Interviewer: The target is a pseudomurein-binding protein from Methanosphaera, possibly just one domain of it: MKIKKRIKAKLTKNEYRSIVDKVIQYNQRHGKLPTYITFEDEKIYKNEYMEAIEYANKFILENGRNPEKVVIYEKKHNH

The starting binder is a nanobody, numbered sequentially along its chain: QVKLEESGGGLVQAGRSLRLSCAASEHIFSIYAMGWFRQAPGKERESVAVISFSGSSTSYADSVKGRFTISRDNAKKTLYLQMNSLKPEDTAVYYCAAVSPFSGTPVSWGQGTQVTVSS

Folding the sequences together gives this model.
């Protein structure tokens, strides 16, 4: 049986900041969220980075600080 | 930067309700956690309620739990605060704020809307 939740990337706080910056910049230029962004030759798709951003938002709400690490889980699309 | 504009404040009798709205800039609203903060005269600004960008997670100050409800409509890029059972101690200027998804602190504030609750 294949595992539905595979780790695509483990991000440090600074790496997560870089991903968020890319998403924000794309949104500012295009008026929409990117289908994917690239990180270390990986494509991080919208449903993947949105989940990571939600995790970090929840962490900040609960703890008053950024998480030290953010995990990107690989997700399947339309299966 | 996120541009934020609050509305809905006013003078209201204790026990009544008000609904605050905050219109946000269209291109950036959907990735920020959003919050309502308030400042009474002579006091520091305090967090009232915060909501994650998806709306799935919320946090409330103890003093407003059960009376206030934060919500957001990402399609309309609007943040709301439903304030029920208002008390004189809720009197303050209420501010809408965007919270950076990576700094964890407010990065943009509205101008504020006055809420005055009379007994």
């Amino acid at each position: 049986m294949k595992i539905k939740k595979r780790i695509k990337a483990k991000l440090t706080k600074n790496e997560y900041r870089s991903i968020v910056d890319k998403v924000i910049q794309y949104n500012q230029r295009h008026g929409k969220l990117p289908t994917y962004i690239t990180f270390e030759d990986e494509k991080i798709y919208k449903n993947e980075y949105m989940e990571a951003i939600e995790y970090a938002n929840k962490f900040i709400l609960e703890n008053g600080r950024n998480p030290e690490k953010v995990v990107i889980y690989e997700k399947k699309h339309n299966h | 930067q996120v541009k934020l504009e609050e509305s809905g404040g006013g003078l209201v009798q204790a026990g009544r309700s008000l609904r605050l709205s905050c219109a946000a800039s269209e291109h950036i609203f959907s990735i920020y956690a959003m919050g309502w903060f308030r400042q009474a005269p002579g006091k520091e600004r305090e967090s009232v309620a915060v909501i994650s960008f998806s709306g799935s997670s919320t946090s409330y100050a103890d003093s407003v739990k059960g009376r206030f409800t934060i919500s957001r409509d990402n399609a309309k890029k609007t943040l709301y605060l439903q304030m029920n059972s208002l008390k004189p101690e809720d009197t303050a200027v209420y501010y809408c704020a965007a919270v950076s998804p990576f700094s964890g602190t407010p990065v943009s504030w509205g101008q504020g809307t006055q809420v005055t609750v009379s007994s």

Where do they meet?

Designer: On a mostly helical face of the target. The binder's CDR1 lies against Ile24 and Leu33, CDR2 against the stretch from Met50 to Leu61, and CDR3 against Tyr16, Arg17, Val20 and Asn66. All structures and outcomes here are computed predictions, untested by experiment.

Interviewer: Take Ser56Gly + Phe102His. Ser56 hydrogen-bonds to target Glu54, while Phe102 rests on target Arg17 and Val20 and makes a backbone hydrogen bond to Asn66. Does the grip weaken or strengthen?

Designer: It is predicted to strengthen, making this our best design so far, the incumbent. Gly56 gives up its hydrogen bond. His102 keeps the old contacts, adds target Tyr16 and hydrogen-bonds to Asp21. A polar ring plausibly suits these charged surroundings, though neither change is isolated.

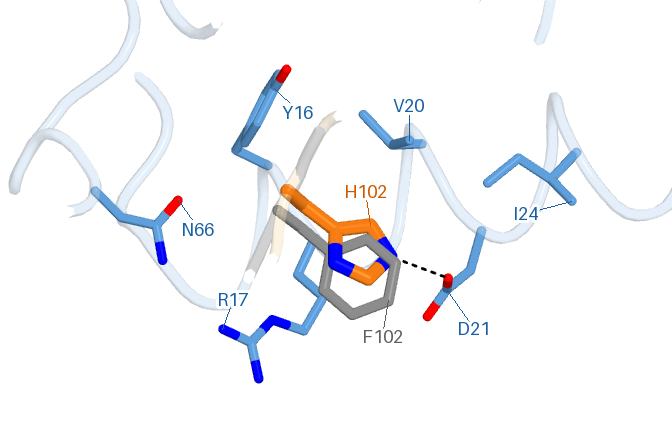
Phe102His near target Tyr16, Arg17, Val20 and Asp21, with the old side chain gray, the new one orange and target residues blue. Only one of the repeated predictions is pictured each time, with dashes for its possible hydrogen bonds; only those that persist from model to model count as bonds in the text.

Interviewer: Pro101 touches target Val20 and Ile24, with a backbone hydrogen bond to Tyr16. Your verdict on Pro101Ser?

Designer: Much looser, by prediction, with no reliable pose. Proline's rigidity and nonpolar contact may matter in this version of the binder.

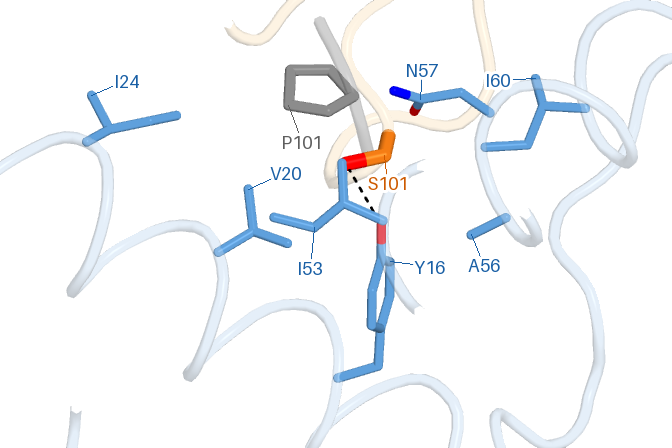
Pro101Ser near target Tyr16, Val20 and Ile24.

Interviewer: His102Tyr replaces the ring bonded to target Asp21 and Asn66. Does it qualify as an improvement?

Designer: It doesn't; predicted binding is flat. Tyrosine loses both hydrogen bonds but still covers target Tyr16, Arg17 and Val20, suggesting those bonds are not essential.

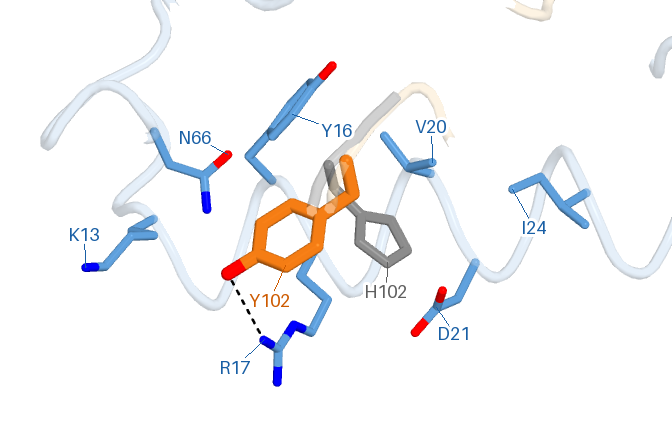
His102Tyr near target Tyr16, Arg17, Val20 and Asp21.

Interviewer: Next is Tyr32Asn + Val50Leu + Ser52Tyr + Ser54Lys. Tyr32 grazes target Ile24 and Asn57, Val50 meets target Leu61, and both serines hydrogen-bond to target Glu54. Is binding damaged?

Designer: It is; predicted binding suffers badly, and no convincing pose emerges. Bulky replacements for the serines may crowd the target helix, but the blame cannot be divided.

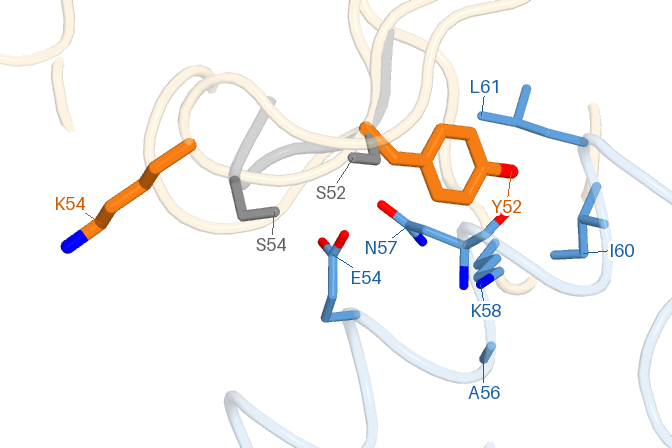
Ser54Lys and Ser52Tyr laid onto the earlier design's pose, near target Glu54, Asn57 and Lys58.

Interviewer: Binder Ser57 lies against target Lys58. Does Ser57Asp bind less or more avidly than the incumbent?

Designer: Less avidly in the prediction, without a dependable pose. Lys58 looks inviting for an acid, but target Glu54 and Glu62 are nearby and may repel it in this setting.

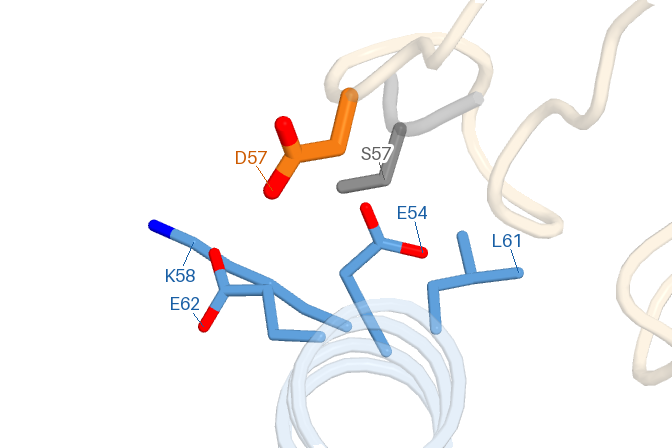
Ser57Asp near target Glu54, Lys58 and Glu62.

Interviewer: Ser103 only brushes target Asn66. Does Ser103Tyr weaken or strengthen the hold?

Designer: It strengthens the predicted hold and is carried forward. Tyr103 lies against target Arg17 and takes over the backbone hydrogen bond to Asn66, while binder His102 gains one to Arg17. Aromatic rings pair well with arginine, which probably helps.

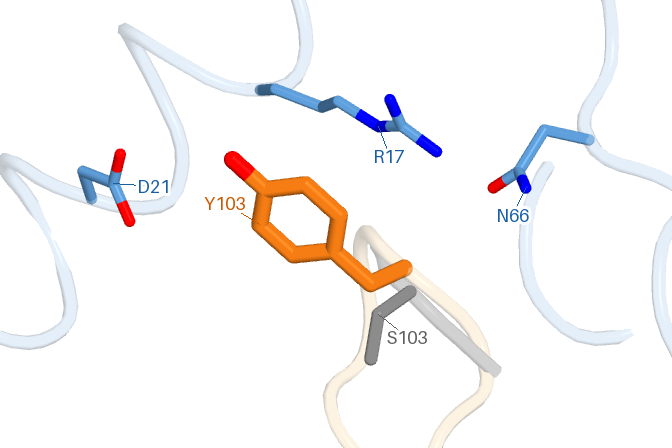
Ser103Tyr near target Arg17, Asp21 and Asn66.

Interviewer: Now Ser30Tyr + Tyr32Arg + Ser54Asp + Tyr103Trp. In order, the old residues touch target Leu33, Ile24, Glu54, and Arg17 with Asn66. Tighter, looser or the same?

Designer: Far looser as modelled, with no trustworthy pose. An acid facing target Glu54 is one suspect, and a charge beside nonpolar Ile24 is another.

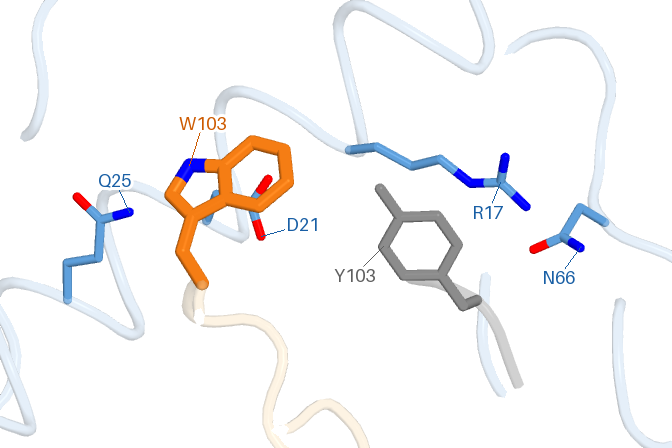
Tyr103Trp laid onto the earlier design's pose, near target Arg17 and Asn66.

Interviewer: Binder Ala33 hardly reaches target Asn57. Does Ala33Met make the cut?

Designer: It does; predicted binding rises sharply, giving a new incumbent. Met33 extends across target Asn57, Ile60 and Leu61, so a long, flexible nonpolar chain seems to fill space that alanine leaves empty. Binder Ser30 also gains a hydrogen bond to target Asn27, and binder Ile31 meets target Ile53.

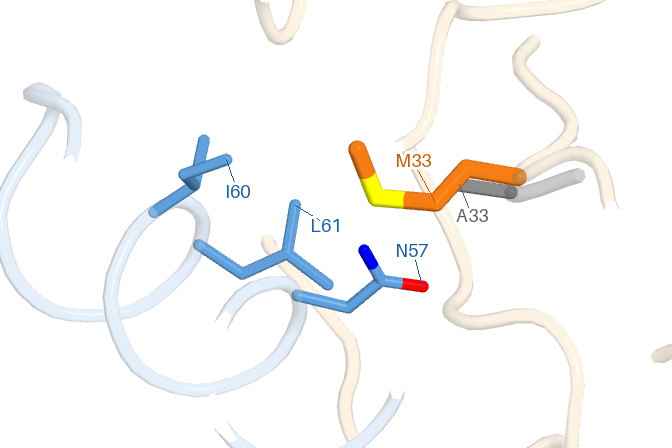
Ala33Met near target Asn57, Ile60 and Leu61.

Interviewer: Consider Ser30Gly + Gly56Arg + Ser57Asp + Pro101Ser. Ser30 has that bond to Asn27, Gly56 skims target Glu54, and Ser57 touches target Lys58. Pro101 contacts target Ile24 and bonds through its backbone to Tyr16 and Asn57. Does this harm binding?

Designer: It doesn't; predicted binding improves, and all four changes stay. Arg56 forms a salt bridge with target Glu54. Ser101 hydrogen-bonds to target Asn57 and keeps the Tyr16 bond. Gly30 loses its bond, and Asp57 touches Lys58 but sits near the target's like-charged Glu54 and Glu62.

Ser57Asp and Pro101Ser each hurt alone earlier, so context matters. Perhaps Arg56 offsets the acid and Met33 steadies the pose, but no single change can claim the gain.

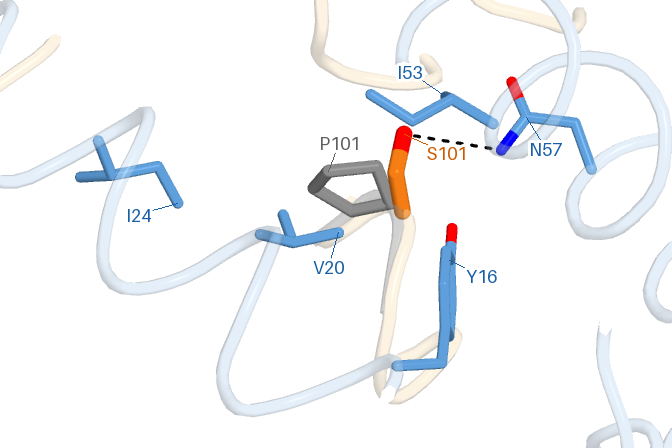
Pro101Ser near target Tyr16, Ile24 and Asn57.

Interviewer: Gly30 has only a glancing contact with target Met50. Is Gly30Arg less or more avid?

Designer: About equally avid by prediction, so glycine stays. Arg30 hydrogen-bonds to target Asn27 and the Gly31 backbone, and touches Leu33. Those additions may only repay the cost of immobilizing a long side chain.

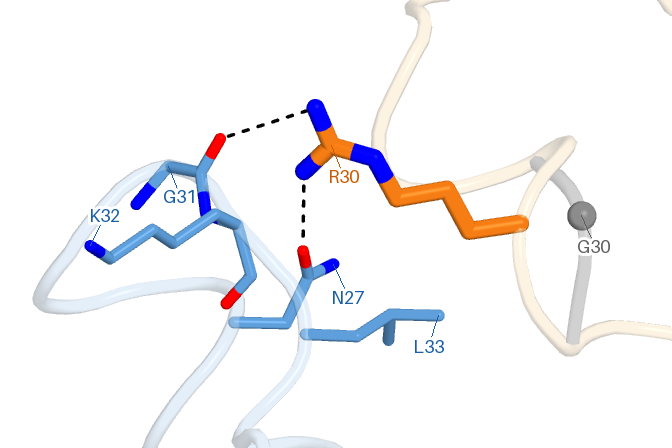
Gly30Arg near target Asn27, Gly31 and Leu33.

Interviewer: Then Ile31Val + Ser52Met + Phe53Leu + Gly104Ala. On the target, Ile31 touches Leu33 and Met50, Ser52 touches Asn57, Phe53 covers Met50, Ile53 and Glu54, and Gly104 grazes Ile60 and Asn66. Weaker or stronger?

Designer: Much weaker in the prediction, with no settled pose. Shrinking both side chains around target Met50 could hollow out a nonpolar cluster, though the other changes may contribute.

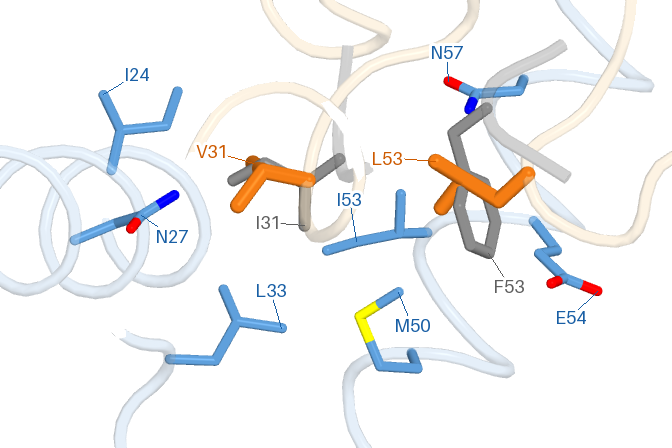
Phe53Leu and Ile31Val near target Leu33, Met50 and Ile53.

Interviewer: Ile28 rests on target Ile24 and Asn27. His102 covers target Tyr16, Arg17 and Val20, with hydrogen bonds to Arg17 and Asp21. Your verdict on Ile28Thr + His102Phe?

Designer: Looser, as computed. Thr28 makes no lasting contact. Phe102 reaches target Lys13 and Asn66 but loses Val20 and both of those bonds, and it takes the Asn66 backbone bond from binder Tyr103. Lost nonpolar contact at either position could be responsible.

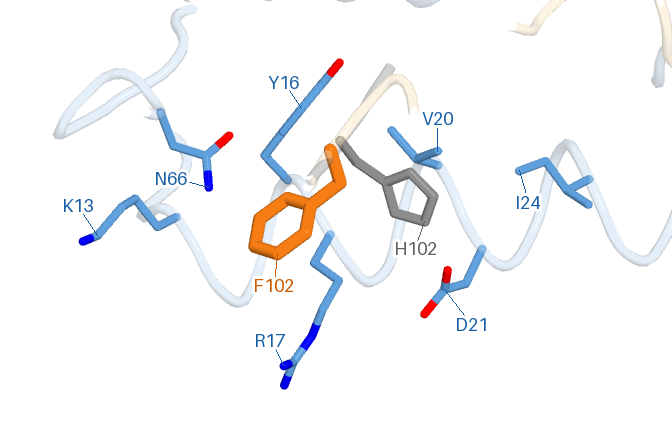
His102Phe near target Lys13, Tyr16, Arg17 and Asp21.

Interviewer: What of Met33Glu + Ser54Thr + Asp57Ser + Tyr103Arg? On the target, Met33 spans Asn57, Ile60 and Leu61, Ser54 bonds to Glu54, Asp57 touches Lys58, and Tyr103 meets Arg17 and Asn66. Does it qualify?

Designer: It doesn't; predicted binding falls steeply and the pose is uncertain. Likely liabilities are a charge on the nonpolar Ile60 and Leu61 patch and an arginine facing Arg17.

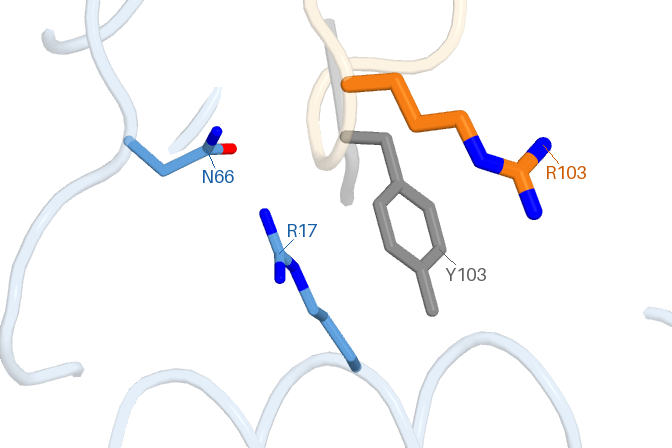
Tyr103Arg laid onto the earlier design's pose, near target Arg17 and Asn66.

Interviewer: Take Ser52Asp + Ser54Phe + Ser59Asp + Ser101Ala. In order, these serines contact target Asn57, Glu54, Leu61, and Tyr16 with Asn57. Any damage?

Designer: Yes; predicted binding suffers heavily, and no credible pose remains. Side-chain hydrogen bonds are removed and acids arrive beside an already acidic helix, either of which might explain it.

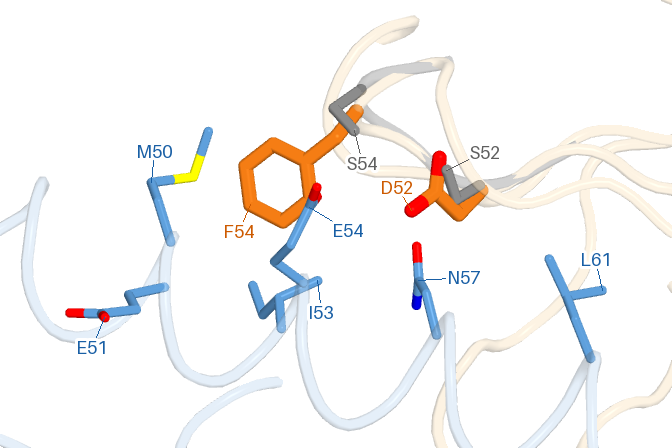
Ser54Phe and Ser52Asp laid onto the earlier design's pose, near target Glu51, Glu54 and Asn57.

Interviewer: Ser54Lys alone replaces the serine bonded to target Glu54. Less or more avid?

Designer: Less avid, the prediction says. Lys54 gains a salt bridge with target Glu51, touches Met50 and keeps a backbone bond to Glu54, yet binder Phe53 loses its contact with Glu54. Serine's short side-chain bond may simply fit better; the contacts don't fully explain the loss.

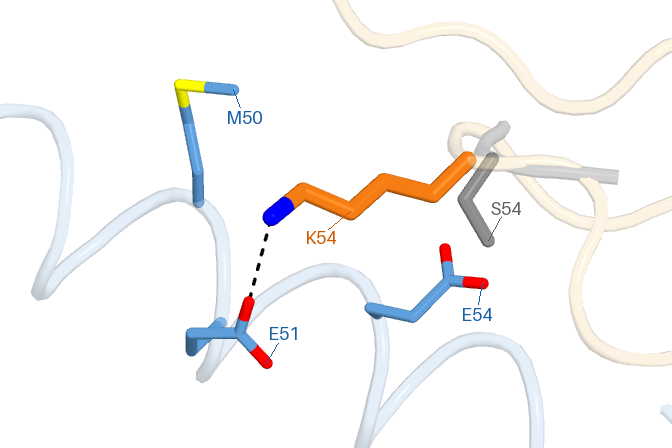
Ser54Lys near target Met50, Glu51 and Glu54.

Interviewer: Ile51 scarcely touches target Leu61, and Ser101 hydrogen-bonds to target Tyr16 and Asn57. Does Ile51Val + Ser101Val weaken or strengthen the grip?

Designer: It weakens the predicted grip. Val51 remains marginal. Val101 leans on target Ile53 and Asn57, with a backbone bond to Asn57, but loses the Tyr16 bond and serine's hydroxyl. That could be the cost, though an effect of Val51 cannot be excluded.

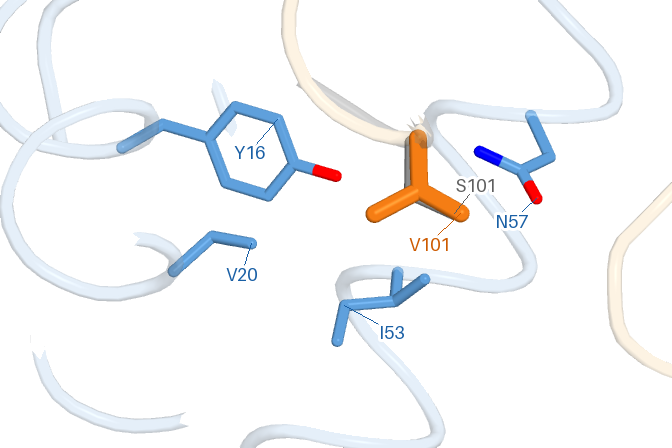
Ser101Val near target Tyr16, Ile53 and Asn57.

Interviewer: Binder Asp57 touches target Lys58, close to the acidic Glu54 and Glu62. Your verdict on Asp57Trp?

Designer: The same, by prediction, so the incumbent stands. Trp57 removes the like-charge pairing, hydrogen-bonds to target Glu54 and lies against it and Lys58. Apparently the acid costs little in this setting.

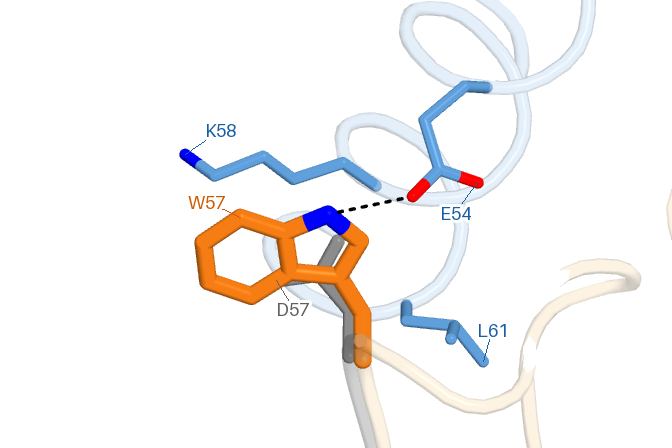
Asp57Trp near target Glu54, Lys58 and Leu61.

Interviewer: Which design comes out best overall?

Designer: The one carrying Ser30Gly + Ala33Met + Ser56Arg + Ser57Asp + Pro101Ser + Phe102His + Ser103Tyr. It is predicted to bind far better than the start, with a confidently modelled interface: QVKLEESGGGLVQAGRSLRLSCAASEHIFGIYMMGWFRQAPGKERESVAVISFSGRDTSYADSVKGRFTISRDNAKKTLYLQMNSLKPEDTAVYYCAAVSSHYGTPVSWGQGTQVTVSS

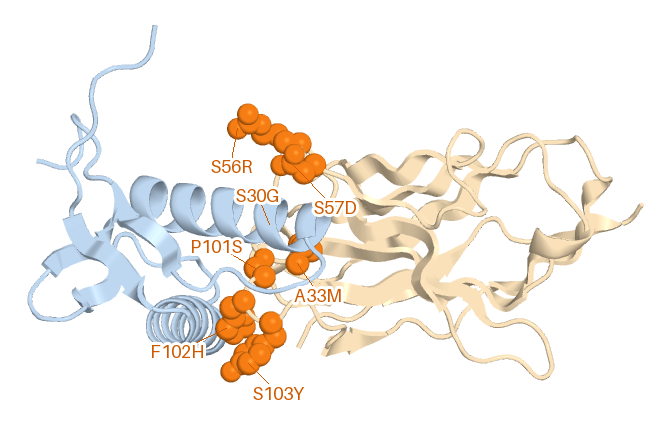
The final complex, with the target pale blue, the binder pale orange and side chains that differ from the start as orange spheres.

Interviewer: What does this target want from a binder?

Designer: The predictions most clearly favor a long nonpolar side chain at binder position 33, against target Ile60 and Leu61, and an aromatic ring at 103, against target Arg17. Histidine or tyrosine serves at 102. The best design also keeps nonpolar Ile28, Ile31 and Phe53 over target Ile24, Leu33 and Met50.

Around target Glu54 and Asn57, they favor small serines at binder positions 52, 54 and 101, with arginine at 56, though mostly on evidence from combined changes. Binder positions 30 and 57 tolerate some variety in the best design, while the acid at 57 and serine at 101 depend on context.

The predictions argue against replacing Ser54 and, less firmly, against trimming the nonpolar contacts, putting charge on the Ile60 and Leu61 patch, or facing Arg17 with another arginine. Extra contacts, even a salt bridge, do not guarantee better predicted binding.